# Swapping side chains on a minibinder for a HEPN domain protein

The target is a HEPN domain-containing protein from Enterobacterales.

Target sequence: MMNKISLRKTHAQLFSRKLKKLAIIQRIEHDLDKLDLNELDSVYSINQKKEYLYQSYIVHLVASWQEFNKDLVLYCFDALKKDSDNPSINSIAQSRIDDLLKQFNTPSAANVDSLFDKAFGVKKTSKTWTLGTADSQMALNVLNKVLKTRHKIAHTGYASEELSYKENFENMEVIYEIAVATEKHVLASLNIK

Starting binder: DDDDDDEELDDLFYRLLQSQIALSKILRKLQSSGASEKAIEFIQSLKDANRRILEKVQMSGPQ

All structures and binding effects described here are predicted by computation, not measured.

## Round 1: S60A

Q: If we introduce S60A, should we expect the binder to improve?

A: No, expect no meaningful change. Serine and alanine at this loop position both just graze the target's R27, so the hydroxyl seems to add little. The starting design remains the baseline.

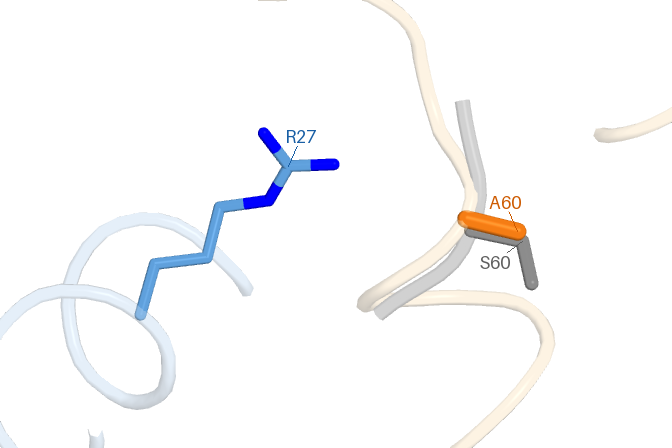
S60A near target R27, with the old side chain gray, the new one orange and target residues blue. Only one of the repeated predictions is pictured each time, with dashes for its possible hydrogen bonds; only those that persist from model to model count as bonds in the text.

## Round 2: D10K

Q: Does D10K favour or disfavour complex formation?

A: It is predicted to disfavour it strongly. D10, on the binder's first helix, forms salt bridges with the target's R17 and K20. Lysine puts a positive charge beside those positive residues, and repulsion probably explains why no reliable binding arrangement emerges. The baseline stays.

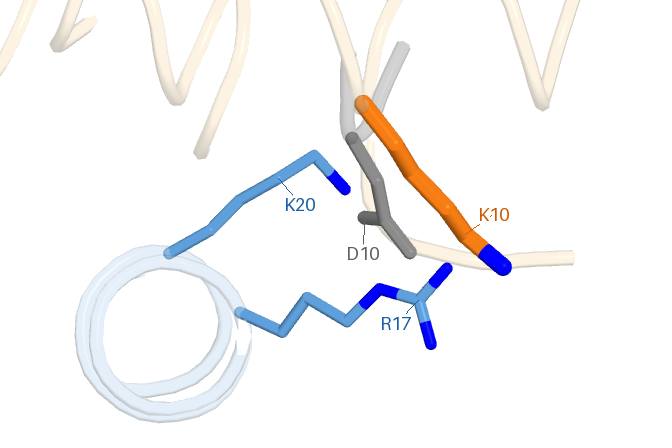
D10K laid onto the earlier design's pose, with target R17 and K20.

## Round 3: D10F

Q: Would dropping D10F from the panel mean missing a better binder?

A: Yes, keep it; it is predicted to bind better. Phenylalanine gives up the salt bridges but lies against the target's R17, K20 and K21. These side chains have long hydrocarbon stems beneath their charged tips, which plausibly suit an aromatic ring. Elsewhere, the binder's R51 gains a salt bridge to target E170. This becomes the baseline.

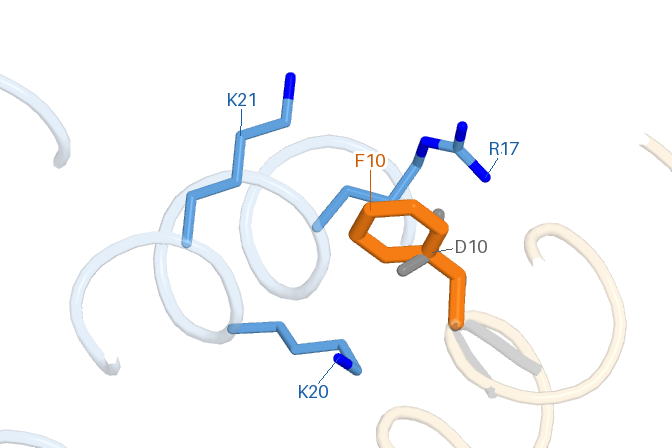
D10F with target R17, K20 and K21.

## Round 4: F10D+S19I+S60A

Q: I'm deciding whether to order F10D+S19I+S60A. Does it bind better or worse than the baseline?

A: Far worse, by prediction, with no dependable placement on the target. Reverting the binder's F10 removes the ring that just helped. Yet D10 and A60 worked together in round 1, so S19I may contribute, even though S19 has no consistent target contact. The baseline holds.

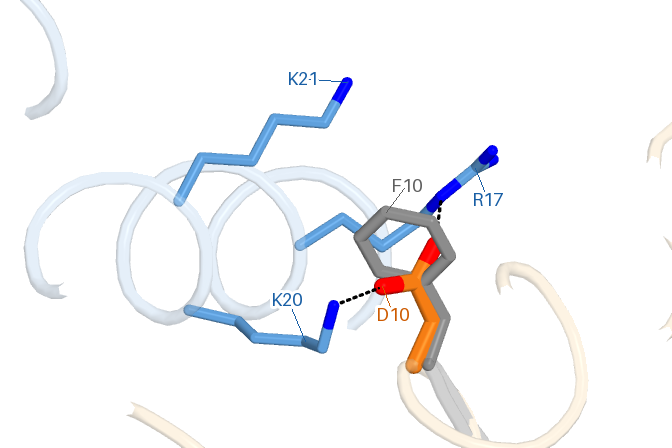
F10D with target R17, K20 and K21.

## Round 5: S24G

Q: After S24G, does the binder hold the target more or less tightly?

A: Apparently neither; modelled binding looks unchanged. The first-helix serine only brushes target E177, and glycine loses that touch, while the binder's K25 gains a salt bridge to E177. The serine looks dispensable, but the swap is not kept.

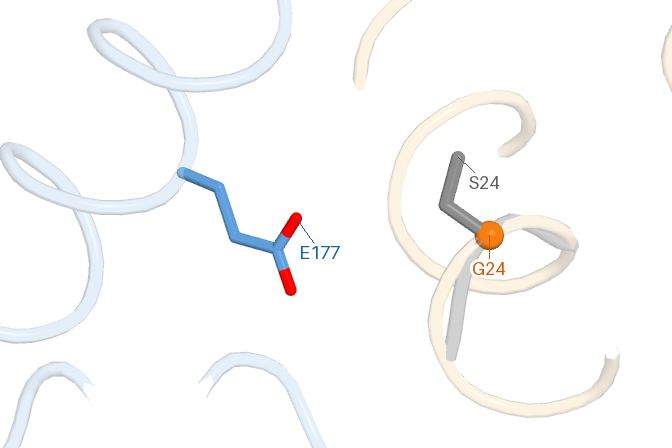
S24G with target E177.

## Round 6: F13W+R28F

Q: Is the F13W+R28F version a better binder than the baseline?

A: No, it is predicted to be much poorer, and its position is uncertain. The binder's F13 nestles against target S16, L19 and K20, where tryptophan may be too bulky. Its R28 forms a salt bridge with target E177 and a hydrogen bond to the L131 backbone, both impossible for a phenyl ring. Either swap could be responsible, and both are dropped.

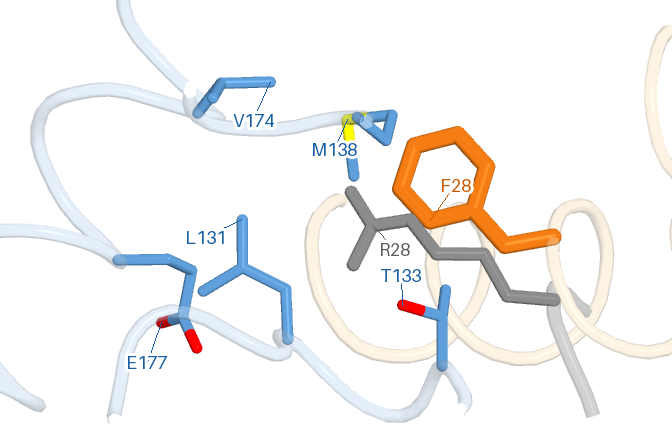
R28F with target L131, T133, M138, V174 and E177.

## Round 7: D11S+Q58E

Q: Should we expect an improvement from D11S+Q58E?

A: No, expect a steep decline, with no trustworthy complex. The binder's D11 hydrogen-bonds to target Q13, a link serine might not keep. Q58, on the second helix, hydrogen-bonds to the backbone of target L19. Glutamate lacks the amide hydrogens to donate there, a plausible but unisolated cause. The baseline stands.

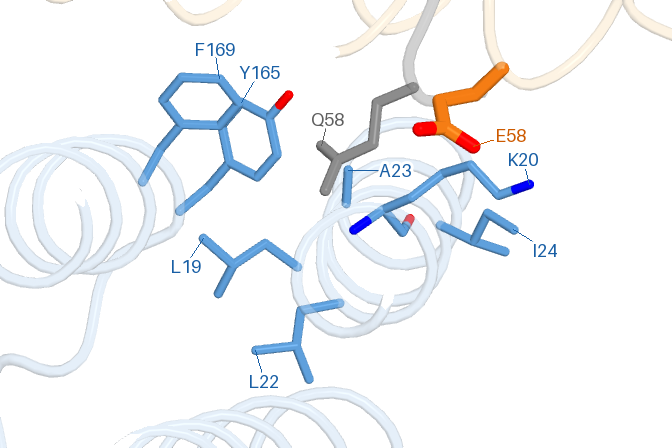
Q58E with nearby target residues, including L19, K20 and A23.

## Round 8: Y14F+L54I

Q: Is complex formation helped or hindered by Y14F+L54I?

A: Greatly hindered, in the prediction. The binder's Y14 rests against target Q13, S16 and Y176, whereas phenylalanine keeps only Q13. Isoleucine at 54 still meets target F169, as leucine did, but the binder's R51 loses its salt bridge to E170. The missing hydroxyl or the altered branching may shift the fit. Neither swap is kept.

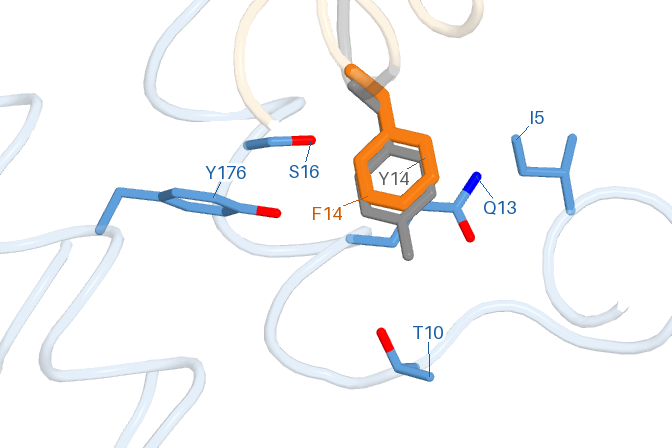
Y14F with nearby target residues, including Q13, S16 and Y176.

## Round 9: K47F+E55Q

Q: I'm tempted to skip K47F+E55Q. Would I miss a better binder?

A: Yes, it is expected to bind better. Both swaps sit on the second helix. K47 has no regular target contact, and F47 only skims target E173. Q55 leans on target Y165 and F169, just as E55 did. These contacts hardly explain the gain, though the binder's R51 adds a salt bridge to E173, and its K25 and K29 reach target G132. The pair joins the baseline.

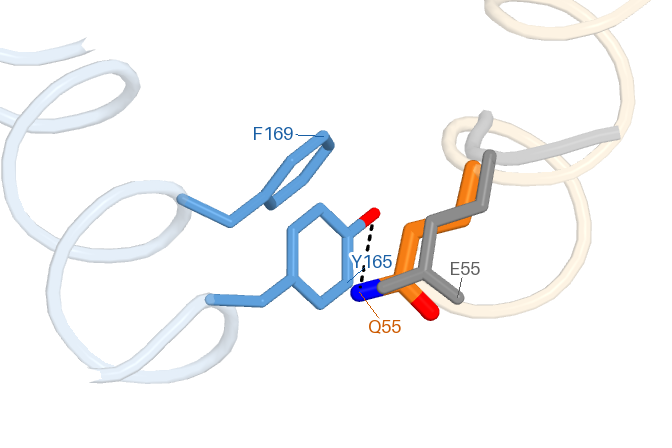
E55Q with target Y165 and F169.

## Round 10: Q55E+Q58M

Q: If I order Q55E+Q58M, will it bind better or worse than the baseline?

A: Neither; the prediction is about the same. The binder's E55 adds a hydrogen bond to target Y165. M58 gives up glutamine's hydrogen bonds and instead touches target A23, Q26, Y165 and F169. Nonpolar contact may make up for the lost bonds, so they are not indispensable here. The baseline is unchanged.

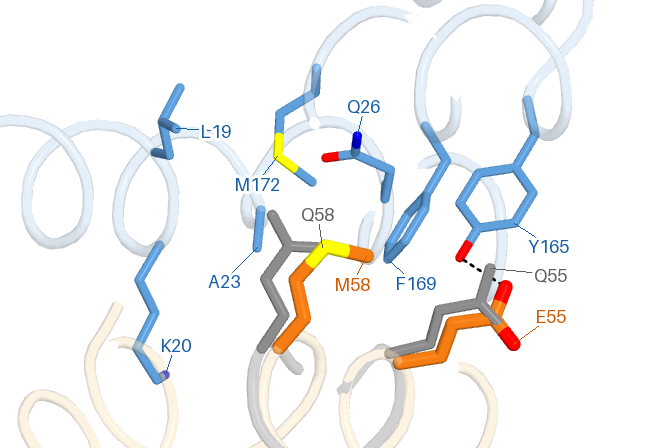
Q58M and Q55E with nearby target residues, including A23, Q26, Y165 and F169.

## Round 11: Y14T+Q58I

Q: Does Y14T+Q58I tighten or loosen the binder's hold?

A: It loosens it greatly, according to the prediction, which finds no convincing fit. Threonine removes the ring that the binder lays on target Q13 and S16. Isoleucine loses Q58's bond to the target's L19 backbone and, being branched, may fit less easily than flexible methionine. The effects cannot be separated, and the baseline stays.

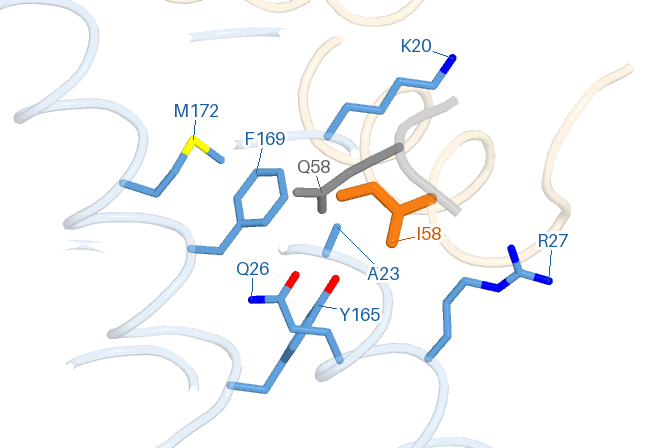
Q58I with nearby target residues, including K20, A23, Y165 and F169.

## Round 12: L9F+Q63M

Q: Does L9F+Q63M make a better binder than the baseline?

A: No, they are predicted to be on par. Either residue at binder position 9 only grazes target K20. The terminal Q63 contacts target A23, I24 and R27, while methionine merely brushes K21 and R27. Those tail contacts appear to count for little. Neither swap is carried forward.

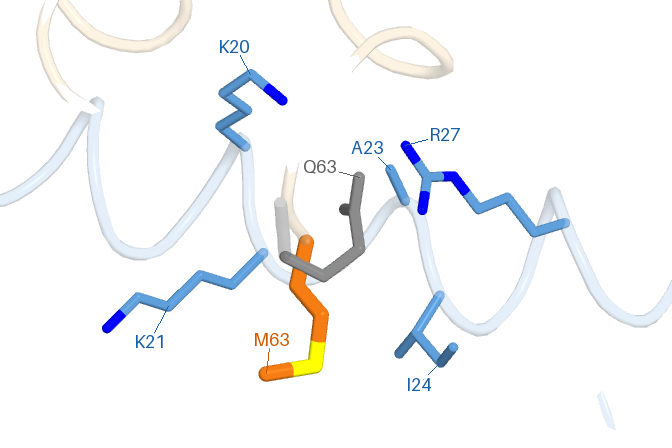
Q63M with target K20, K21, A23, I24 and R27.

## Round 13: L17M+K29E+Q55K

Q: If we introduce L17M+K29E+Q55K, should binding improve?

A: No, expect a large drop, with no reliable docking. All three positions touch the target: L17 at S16 and Y176, K29 at G132, and Q55 at Y165 and F169. The swaps reshape a nonpolar contact, reverse one charge and add another, and the contacts do not single out a cause. The baseline holds.

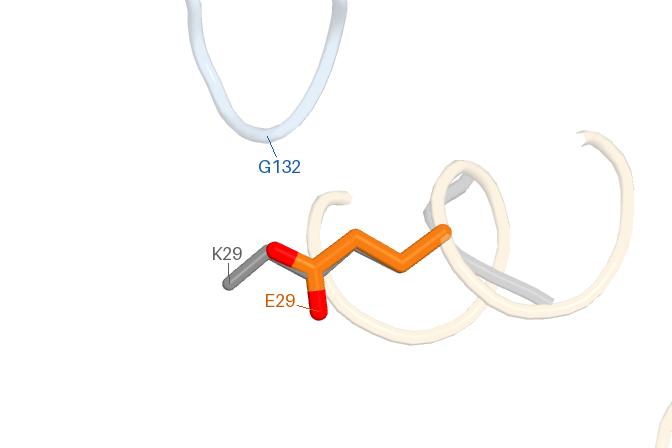
K29E laid onto the earlier design's pose, with target G132.

## Round 14: Q18M+I26E+Q63N

Q: Does Q18M+I26E+Q63N favour or disfavour the complex?

A: It is predicted to favour it. On the first helix, M18 trades glutamine's hydrogen bond to target Y176 for nonpolar contact with both Y176 and V180. Binder position 26 has no lasting target contact before or after, and N63 lets go of the target. Methionine is the most visible explanation, but no variant isolates it. All three enter the baseline.

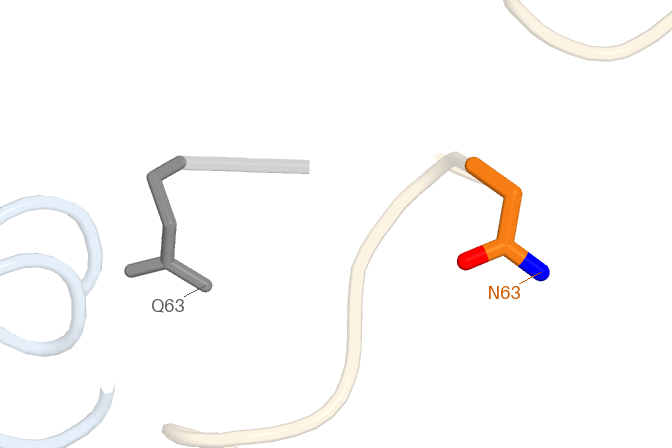
Q63N with the old binder laid onto the new pose and no target residue close enough to be drawn.

## Round 15: F10L+Q31K+S60A

Q: Would leaving out F10L+Q31K+S60A cost us a better binder?

A: No, drop it; predicted binding declines. The binder's L10 keeps target R17 and K20 but loses K21. Position 31 makes no consistent contact either way, and A60 retains serine's backbone hydrogen bond to target K20. Losing the ring is a reasonable suspect, though the binder's K25 also slips away from target L131 and G132. The baseline stays.

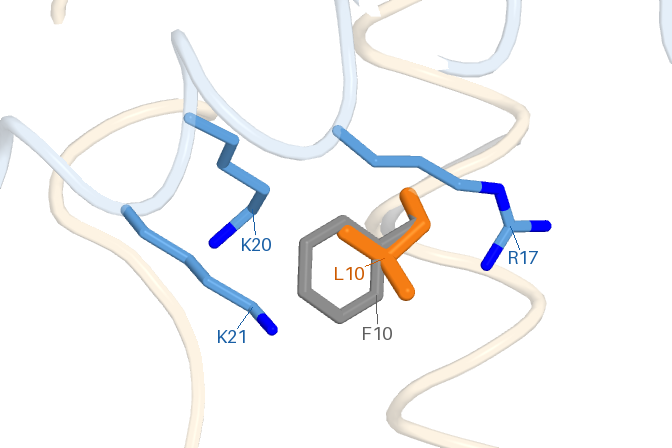
F10L with target R17, K20 and K21.

## Round 16: E7F+L17I+Q58M

Q: Before I order E7F+L17I+Q58M, is it better or worse than the baseline?

A: Far worse, the prediction says, and its placement is doubtful. Phenylalanine cannot keep the binder's E7 salt bridges to target K9 and R17. Isoleucine changes the shape that L17 presents to target S16, M172 and Y176. Q58M was tolerated alongside Q55E in round 10, which casts more suspicion on the other two. None is kept.

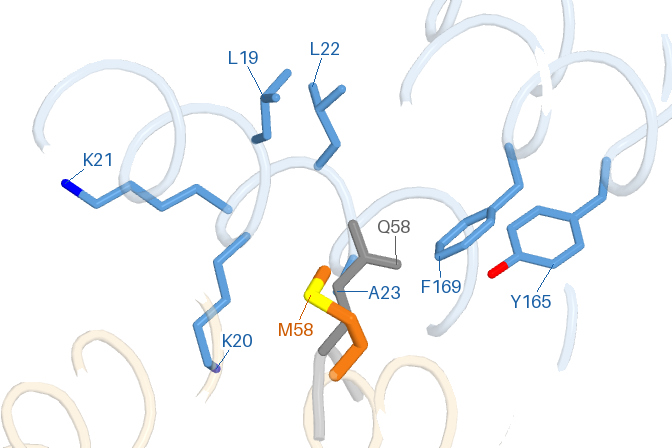
Q58M laid onto the earlier design's pose, with nearby target residues including L19, K20 and A23.

## Round 17: P62V

Q: After P62V, is the binder's grip stronger or weaker?

A: Apparently neither; computed binding is about the same. Proline in this tail loop has no stable target contact. Valine gains a backbone hydrogen bond to target K20, and the binder's N63 picks up contacts too, but again the tail seems to matter little. The baseline is retained.

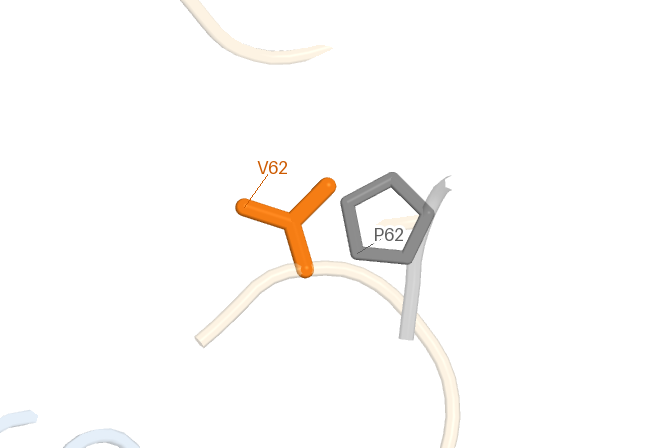
P62V, with no target residue close enough to be drawn.

## Round 18: L9D+K25Q+L54F

Q: Is L9D+K25Q+L54F a better binder than the baseline?

A: No, it is predicted to be far poorer, with no credible bound arrangement. The binder's L9 only skims target K20, but aspartate could weaken its helix. K25Q alters a contact with target L131 and G132, and L54F may crowd target F169. Any of these could contribute, and the baseline stands.

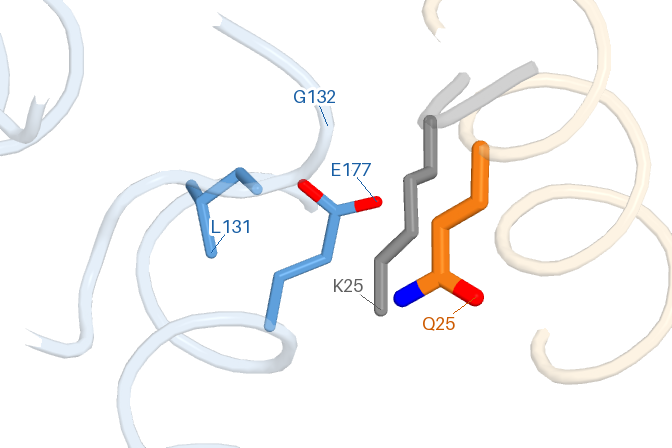
K25Q with target L131, G132 and E177.

## What the target wants

The best design comes from round 14 and carries D10F+Q18M+I26E+K47F+E55Q+Q63N. It is predicted to bind far better than the start, with a confidently modelled interface.

Final binder: DDDDDDEELFDLFYRLLMSQIALSKELRKLQSSGASEKAIEFIQSLFDANRRILQKVQMSGPN

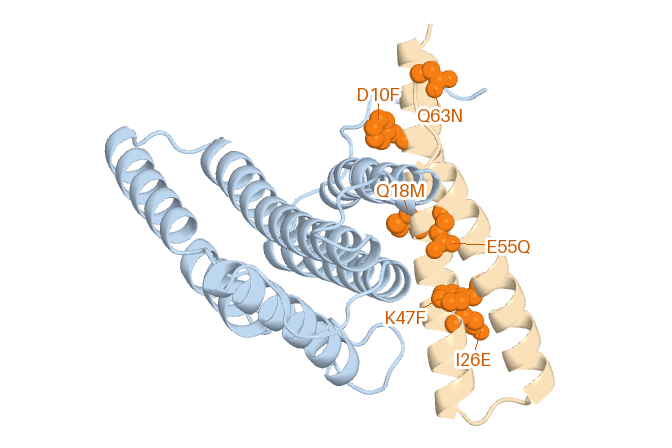
The final complex, with the target pale blue, the binder pale orange and side chains that differ from the start as orange spheres.

The predictions favour a first helix with an aromatic and nonpolar face. The clearest lesson, supported by a single swap, is phenylalanine at binder position 10 against the target's R17, K20 and K21. The binder's F13 and Y14 cover the area around target S16, while its L17, M18 and I21 gather on target Y176. On the second helix, L54 and Q55 meet target F169. Position 58 takes glutamine, or methionine when paired with E55, and M59 lies against target Q26, R27 and H30.

Polar partners complete the favoured interface: binder E7 with target K9 and R17, Q20 with E173, R28 with E177 and the L131 backbone, and R51 with E170 and E173. Binder position 24 and the tail look more forgiving.

Above all, the predictions argue against lysine at binder position 10. They also discourage replacing E7, F13, Y14, L17, R28 or L54, and using glutamate or isoleucine at 58, although those warnings all come from combined swaps.